# Side-chain replacements in a minibinder against a Bacillota HD domain-containing protein

The target is an HD domain-containing protein from Bacillota, possibly a single domain of a longer chain. Its site comprises helices and adjoining loops, faced by a three-helix, 65-residue minibinder.

Target sequence: MNLYEKALIIAKEAHKGQKQKDKVTDYIEHPIYVASLVKSEEEKAVALLHDVLEDTKITIQSLRESGIPEKVIAAVEVLTKRPQSRYFDYIELVKTNHLARVVKIADLKHNSDLSRITNPTEKDYERTEKYRRAMSFLKDTEHVSFHAYEGSLKKGR

Starting binder sequence: SEEEERALELLRRVFGNPRVVAAAVLDTSEALERGEISGEEARRAVAKIAAYTRLYYELLRRLRQ

Modelled complex:
């Protein structure tokens, strides 16, 4: 069984019974769609698994015991946001891991598609703009400001 | 300070975990070998990983005394 098939089985079982915001669509359809937007087997595995540590009972150890490669597990760990973290602090960390970065860009492309939202509210537009800025930040390989946190530490303006 | 403590806890998840740091460096090397990123992009990515790792251990030293 290849890496994609292994990750898909794990993700399907982990998200069993979970629905998207419309309360009708199985949650697993989101990771599957994100996986279709990336190229390599490792990227697809990260995409399939990117929410399992956050939203399910799956553990790092169970992923390891299932034969998921350590670099896939590490990328999933990086992609797992803690509730207390500031959003752009989290995005900064994601940028430091190539697999996580690639998958998050695909995730944001899917989540920032306003045509998927029926009767979008002002909050939907604001969230989409935040996601578009995050995606632009992740795509910028030359001008990532390492000092964003240092500026904050120095009472940045 | 509170901001330094917040930064320490944020960086600990990734840069306080040698397994995650090693995976990030390996991923970058493999992406370079596959032609997905340039040599300059790879160098900048590894430099950032190193810089964040140094920042983590500097904050750890200062806040733990």
């Amino acid at each position: 069984m290849n890496l994609y098939e292994k990750a898909l089985i794990i993700a399907k079982e982990a998200h069993k019974g979970q629905k998207q915001k419309d309360k009708v669509t199985d949650y697993i359809e989101h990771p599957i769609y994100v996986a279709s937007l990336v190229k390599s087997e490792e990227e697809k595995a990260v995409a399939l698994l990117h929410d399992v540590l956050e939203d399910t009972k799956i553990t790092i150890q169970s992923l390891r015991e299932s034969g998921i490669p350590e670099k896939v597990i590490a990328a999933v760990e990086v992609l797992t946001k803690r509730p207390q973290s500031r959003y752009f602090d989290y995005i900064e960390l994601v940028k430091t891991n190539h697999l996580a970065r690639v998958v998050k860009i695909a995730d944001l492309k899917h989540n920032s598609d306003l045509s998927r939202i029926t009767n979008p509210t002002e909050k939907d537009y604001e969230r989409t703009e935040k996601y578009r800025r995050a995606m632009s930040f992740l795509k910028d390989t030359e001008h990532v400001s390492f000092h964003a946190y240092e500026g904050s530490l120095k009472k940045g303006r | 300070s509170e901001e330094e403590e917040r930064a320490l806890e944020l960086l600990r998840r990734v840069f306080g975990n040698p397994r995650v740091v090693a995976a990030a460096v390996l991923d970058t090397s493999e992406a370079l070998e596959r032609g997905e990123i340039s040599g300059e992009e790879a160098r900048r990515a590894v430099a950032k990983i190193a810089a964040y790792t140094r920042l983590y251990y500097e904050l750890l030293r200062r806040l733990r005394q």

All structures and outcomes come from structure prediction, with each replacement's effect inferred from the modelled interface rather than measured. Each design is compared with the parent, the best binder so far. Replacements are always in the binder.

## Design 1: E41->L

E41, in helix 3, hydrogen-bonds to and rests against target T141. The predicted effect of E41->L is a large reduction in binding. No reliable pose emerges. Leucine cannot form the hydrogen bond, which suggests a need for polarity here. The parent stays.

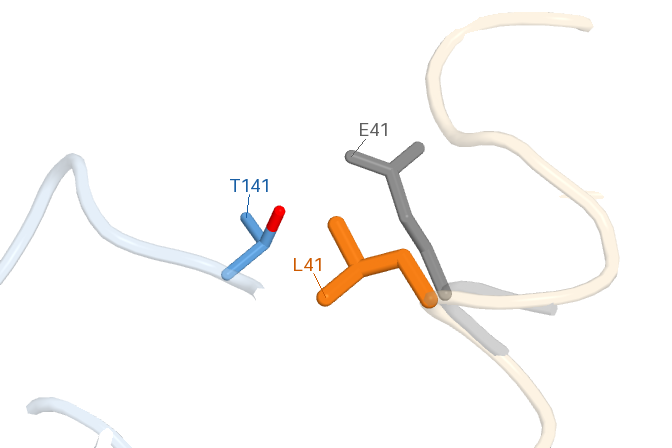
E41->L laid onto the parent's pose near target T141, with the old side chain gray, the new one orange and target residues blue. Only one of the repeated predictions is pictured each time, with dashes for its possible hydrogen bonds; a bond that most other predictions lack is treated as absent in the text.

## Design 2: R44->M

R44, in helix 3, hydrogen-bonds to the target's T141 backbone and lies against E142. The computed outcome of R44->M is no real change in binding. Methionine contacts target V144 instead, perhaps trading polar contact for comparable hydrophobic contact. It is not retained.

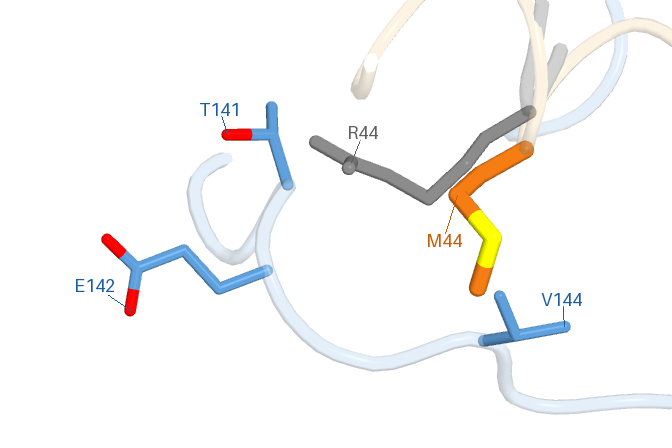
R44->M with target T141, E142 and V144.

## Design 3: V14->M and K48->R

V14, in helix 1, touches target V78 and L93. K48, in helix 3, touches target V144 near the like-charged K95. The pair is predicted to be neutral. M14 keeps valine's partners, while R48 meets target K95, T96 and the H143 backbone. Binder E36 and E41 lose hydrogen bonds, so gains and losses may cancel. Neither replacement is kept.

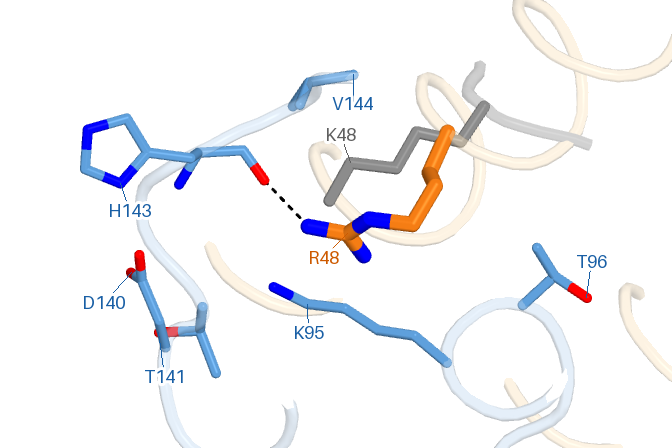
K48->R with target K95, T96, H143 and V144.

## Design 4: V20->L

V20, in helix 2, only grazes target A74, E77 and V78. Per the model, V20->L probably boosts affinity. Leucine settles against target A74 and E77, and binder K48 gains a salt bridge to target E92. The longer side chain likely closes a gap. This design becomes the parent.

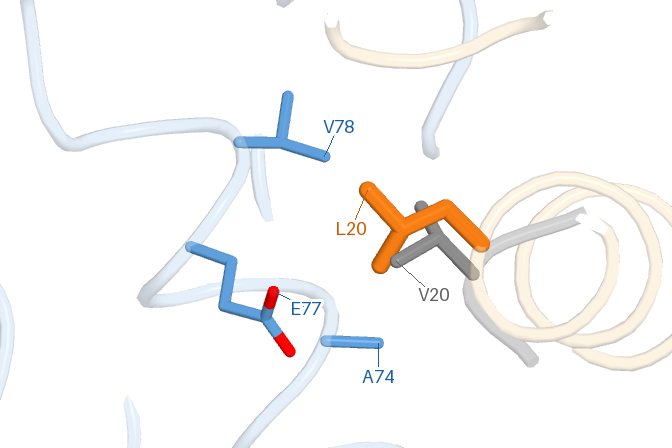
V20->L with target A74, E77 and V78.

## Design 5: E30->D

E30, in helix 2, forms a salt bridge with target K71 near the like-charged E42. The prediction for E30->D is essentially unchanged binding. Aspartate preserves the bridge and no longer approaches E42, suggesting that either acid serves. The parent keeps E30.

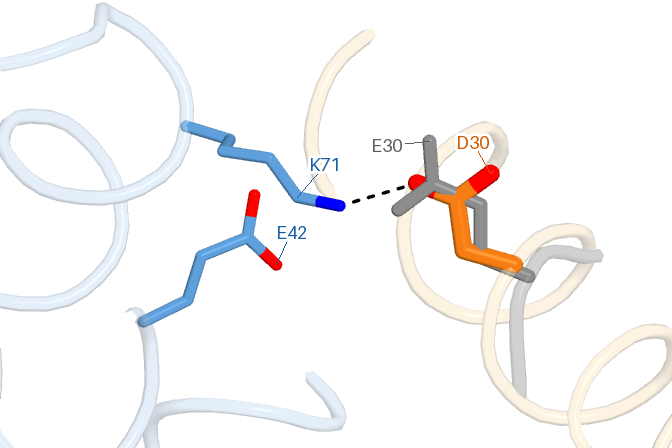
E30->D with target E42 and K71.

## Design 6: A24->M

A24, in helix 2, makes little contact with nearby target T96 and N97. The modelled outcome of A24->M is a gain in binding. Methionine reaches target V78, T96 and N97, probably filling space that alanine leaves empty. The pose shifts: binder R13 trades a hydrogen bond to target T80 for a salt bridge with E77, and binder V14 moves from target L93 toward E77. M24 is carried forward.

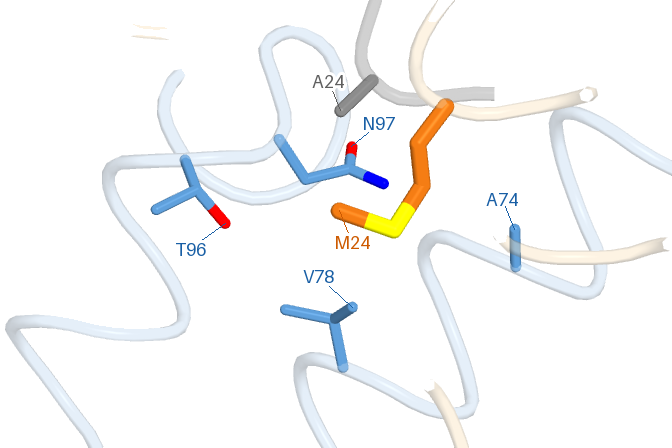
A24->M with target A74, V78, T96 and N97.

## Design 7: V14->I

In helix 1, V14 now rests on target E77 and V78. V14->I is predicted to be unfavorable. Isoleucine adds contact with target L93, but binder E3 and R6 lose their hold on target R86. The extra bulk may displace the start of the helix. V14 stays.

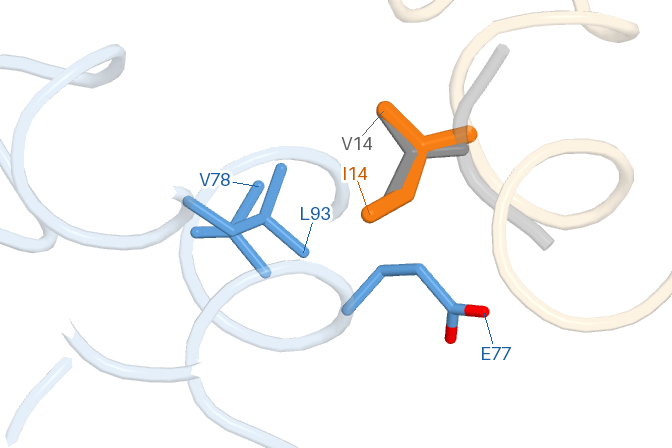
V14->I with target E77, V78 and L93.

## Design 8: R13->E and R44->Y

R13, in helix 1, pairs with target E77 and lies against R82. R44, in helix 3, engages target T141 and E142. Per the model, the pair probably lowers affinity sharply. E13 puts a negative charge beside target E77, Y44 moves to target K95, and the shifted pose draws binder M24 off target V78 and T96. Repulsion is plausible, but neither replacement is isolated. Both are discarded.

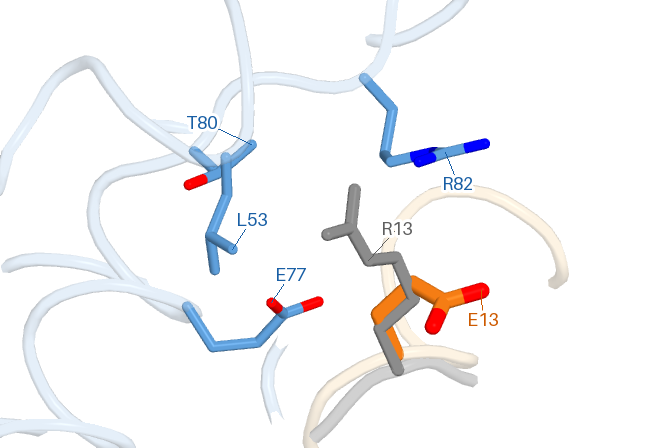
R13->E with target E77, T80 and R82.

## Design 9: L10->I and M24->Y

L10, in helix 1, contacts target D89 and L93, while M24, in helix 2, contacts target V78, T96 and N97. Together the replacements greatly reduce predicted binding. No dependable pose is found. A rigid ring at 24 or a branch near the backbone at 10 could fit poorly, but the cause is unresolved. The parent stands.

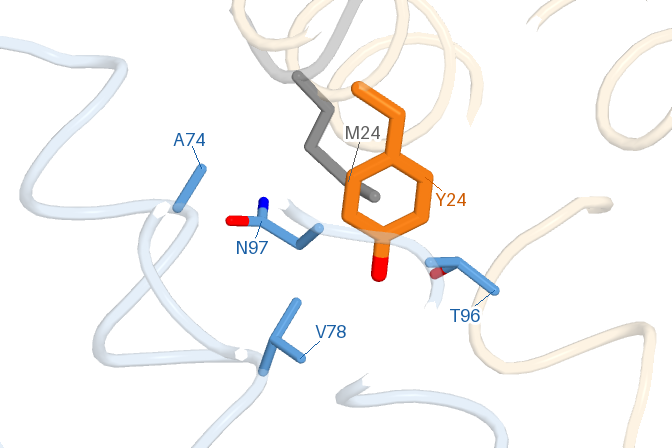
M24->Y with target A74, V78, T96 and N97.

## Design 10: M24->S and I49->L

M24 spans target V78, T96 and N97, and I49, in helix 3, just brushes target T96. The computed outcome is a large loss of binding. S24 hydrogen-bonds to target N97 and L49 leans on T96, but the pose shifts and binder R13 loses its bridge to target E77. This partly reverses design 6, suggesting that serine is too small, although L49 may contribute. Neither is kept.

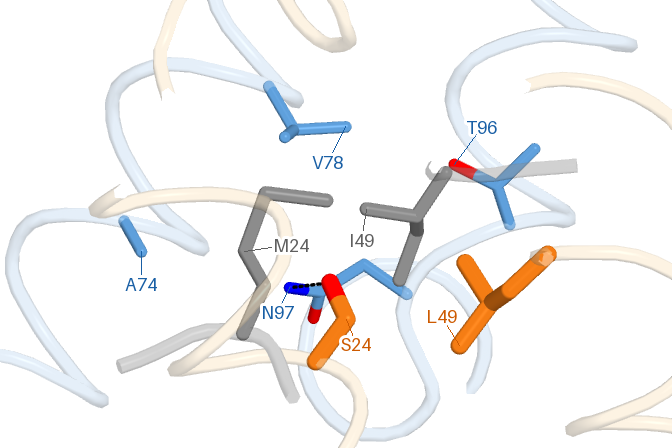
M24->S and I49->L with target A74, V78, T96 and N97.

## Design 11: E9->K

E9, in helix 1, lightly touches target R82 and Q84. E9->K is predicted to be strongly unfavorable. Lysine only skims Q84, and distant contacts disappear, including the bridge from binder E41 to target R101. Repulsion from target R82 is possible, though local contacts do not explain so large an effect. E9 stays.

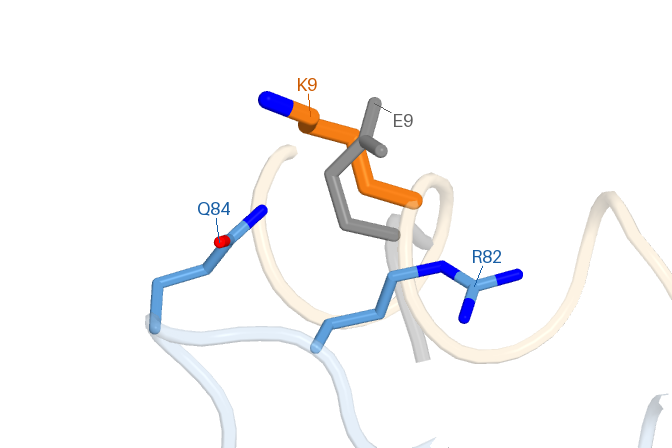
E9->K with target R82 and Q84.

## Design 12: E41->L and K48->R

In helix 3, E41 pairs with target R101 and touches T141. K48 pairs with target E92 and lies along T96 and V144. Per the model, these replacements probably lower affinity greatly. Both salt bridges vanish: L41 scarcely reaches R101, and R48 keeps only T96 and V144. Design 1 makes L41 the likelier cause, though R48 may also cost something in this parent. Both are dropped.

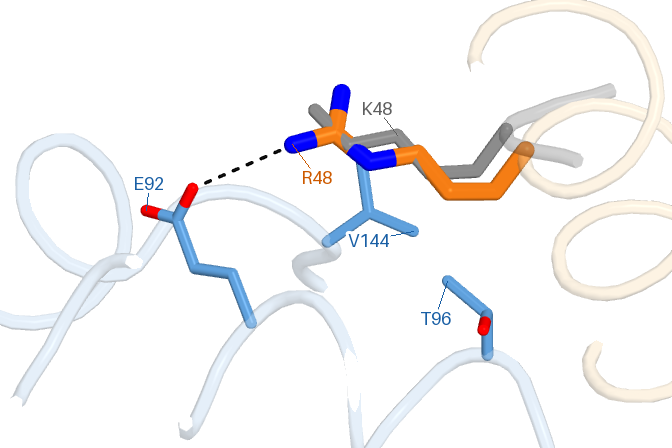
K48->R with target E92, T96 and V144.

## Design 13: L10->M and A47->E

L10, in helix 1, touches target D89 and L93, whereas A47, in helix 3, has no stable target contact. The prediction for the pair is enhanced binding. M10 contacts target S85 and D89, and binder R6 gains contact with target Q84 and S85. E47 forms no lasting contact. Flexible methionine may seat helix 1 better against this loop, but the replacements are not tested separately. Both enter the parent.

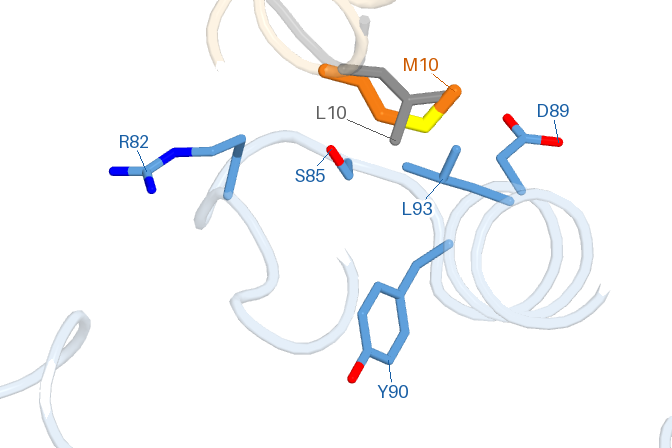
L10->M with target R82, S85, D89, Y90 and L93.

## Design 14: K48->D

K48, in helix 3, bridges to target E92 and touches T96 and V144. The modelled outcome of K48->D is a loss of binding. Aspartate retains only V144, probably because it is short and cannot pair with the acidic E92. K48 stays.

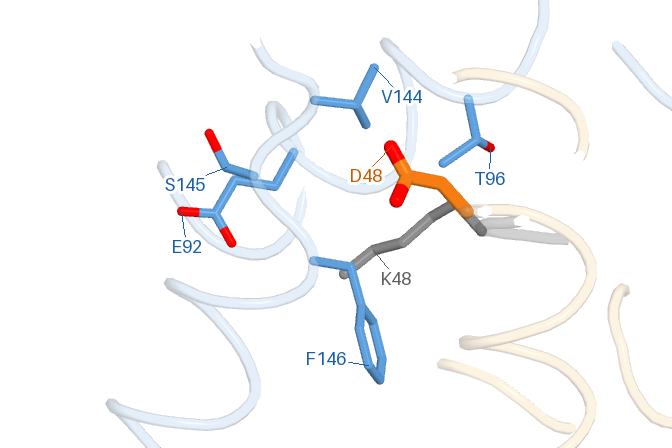
K48->D with target E92, T96 and V144.

## Design 15: A31->R

A31, in helix 2, sits against target H98. A31->R is predicted to be highly unfavorable. Arginine hydrogen-bonds to H98, but the pose shifts, binder D27 loses its bond to the H98 backbone, and binder M24 leaves target V78. The space likely suits a small residue. A31 stays.

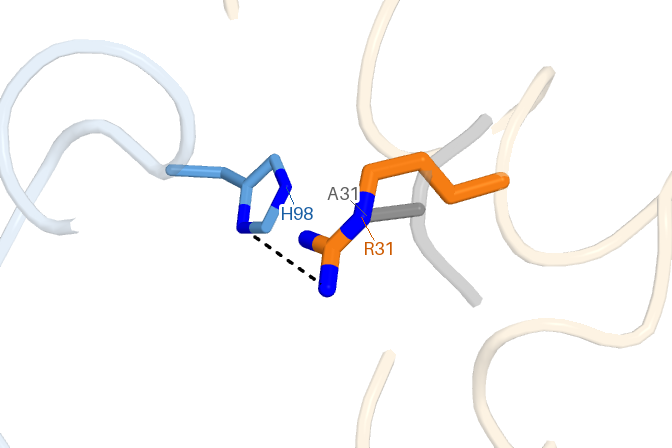
A31->R with target H98.

## Design 16: R6->E

R6, in helix 1, hydrogen-bonds to the target's Q84 backbone and runs along Q84, S85 and the like-charged R86. Per the model, R6->E probably lowers affinity. Glutamate gains a bridge to target R82 and hydrogen bonds to S85, but binder E9 loses its own R82 bridge and binder M10 leaves S85. The new acid may simply compete with E9 while giving up arginine's reach to R86. R6 stays.

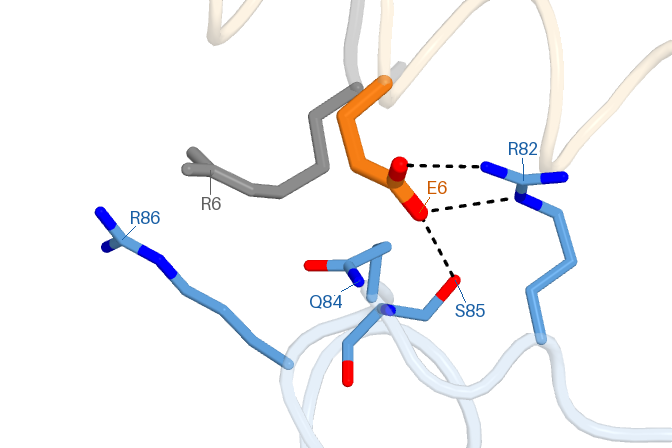
R6->E with target R82, Q84, S85 and R86.

## Design 17: R19->N and A23->I

In helix 2, R19 pairs with target E70 and touches R64, while A23 sits against target E70. The pair greatly reduces predicted binding. No trustworthy pose results. Losing the salt bridge or crowding E70 could each be responsible. Neither replacement is kept.

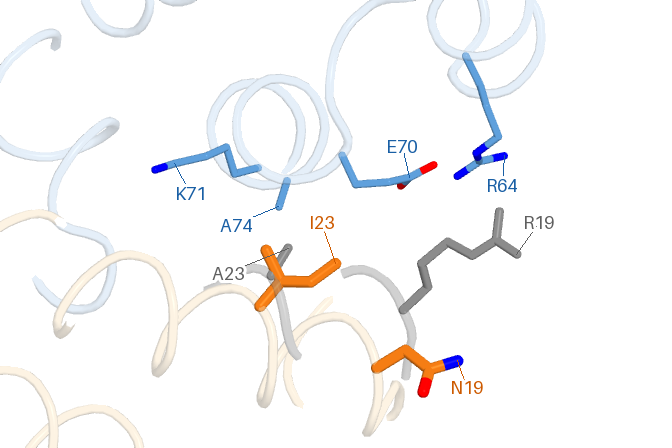
R19->N and A23->I with target R64, E70, K71 and A74.

## The final design

The best binder is design 13, carrying L10->M, V20->L, A24->M and A47->E. Its interface is modelled with confidence, and its predicted binding is far better than that of the starting design.

Final binder sequence: SEEEERALEMLRRVFGNPRLVAAMVLDTSEALERGEISGEEARRAVEKIAAYTRLYYELLRRLRQ

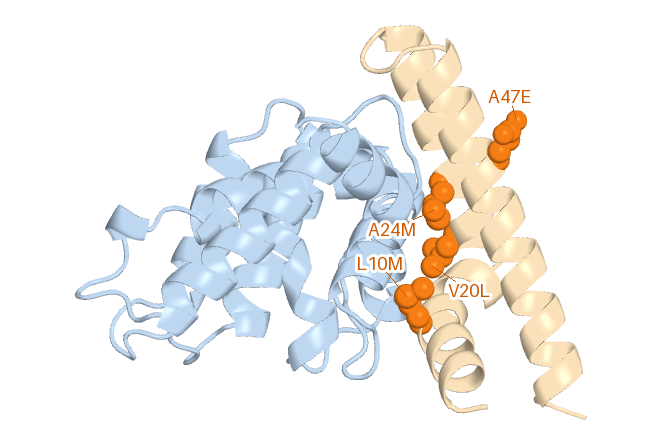
The final complex, with the target pale blue, the binder pale orange and side chains that differ from the start as orange spheres.

## What the target wants from a binder

The predictions favor longer aliphatic side chains on helix 2: leucine at 20 against target I73, A74 and E77, and methionine at 24 against target V78 and N97. Methionine at 10, by target S85 and D89, is favored in combination with E47. Alanine is preferred to arginine at 31, and valine to isoleucine at 14.

Around these contacts, the favored design matches charges. Binder E9, E30 and E41 pair with target R82, K71 and R101, and binder R13, R19 and K48 pair with target E77, E70 and E92. Binder R6 follows the target's Q84 to R86 loop despite the like charge. Aspartate at 30 and methionine at 44 appear tolerated.

The predictions argue against charge reversal at 6, 9 or 48 and against leucine at 41. Serine or tyrosine at 24, E13 with Y44, and N19 with I23 also fare poorly, though only in paired replacements. A new hydrogen bond or salt bridge is not favored when it comes at the expense of neighboring contacts.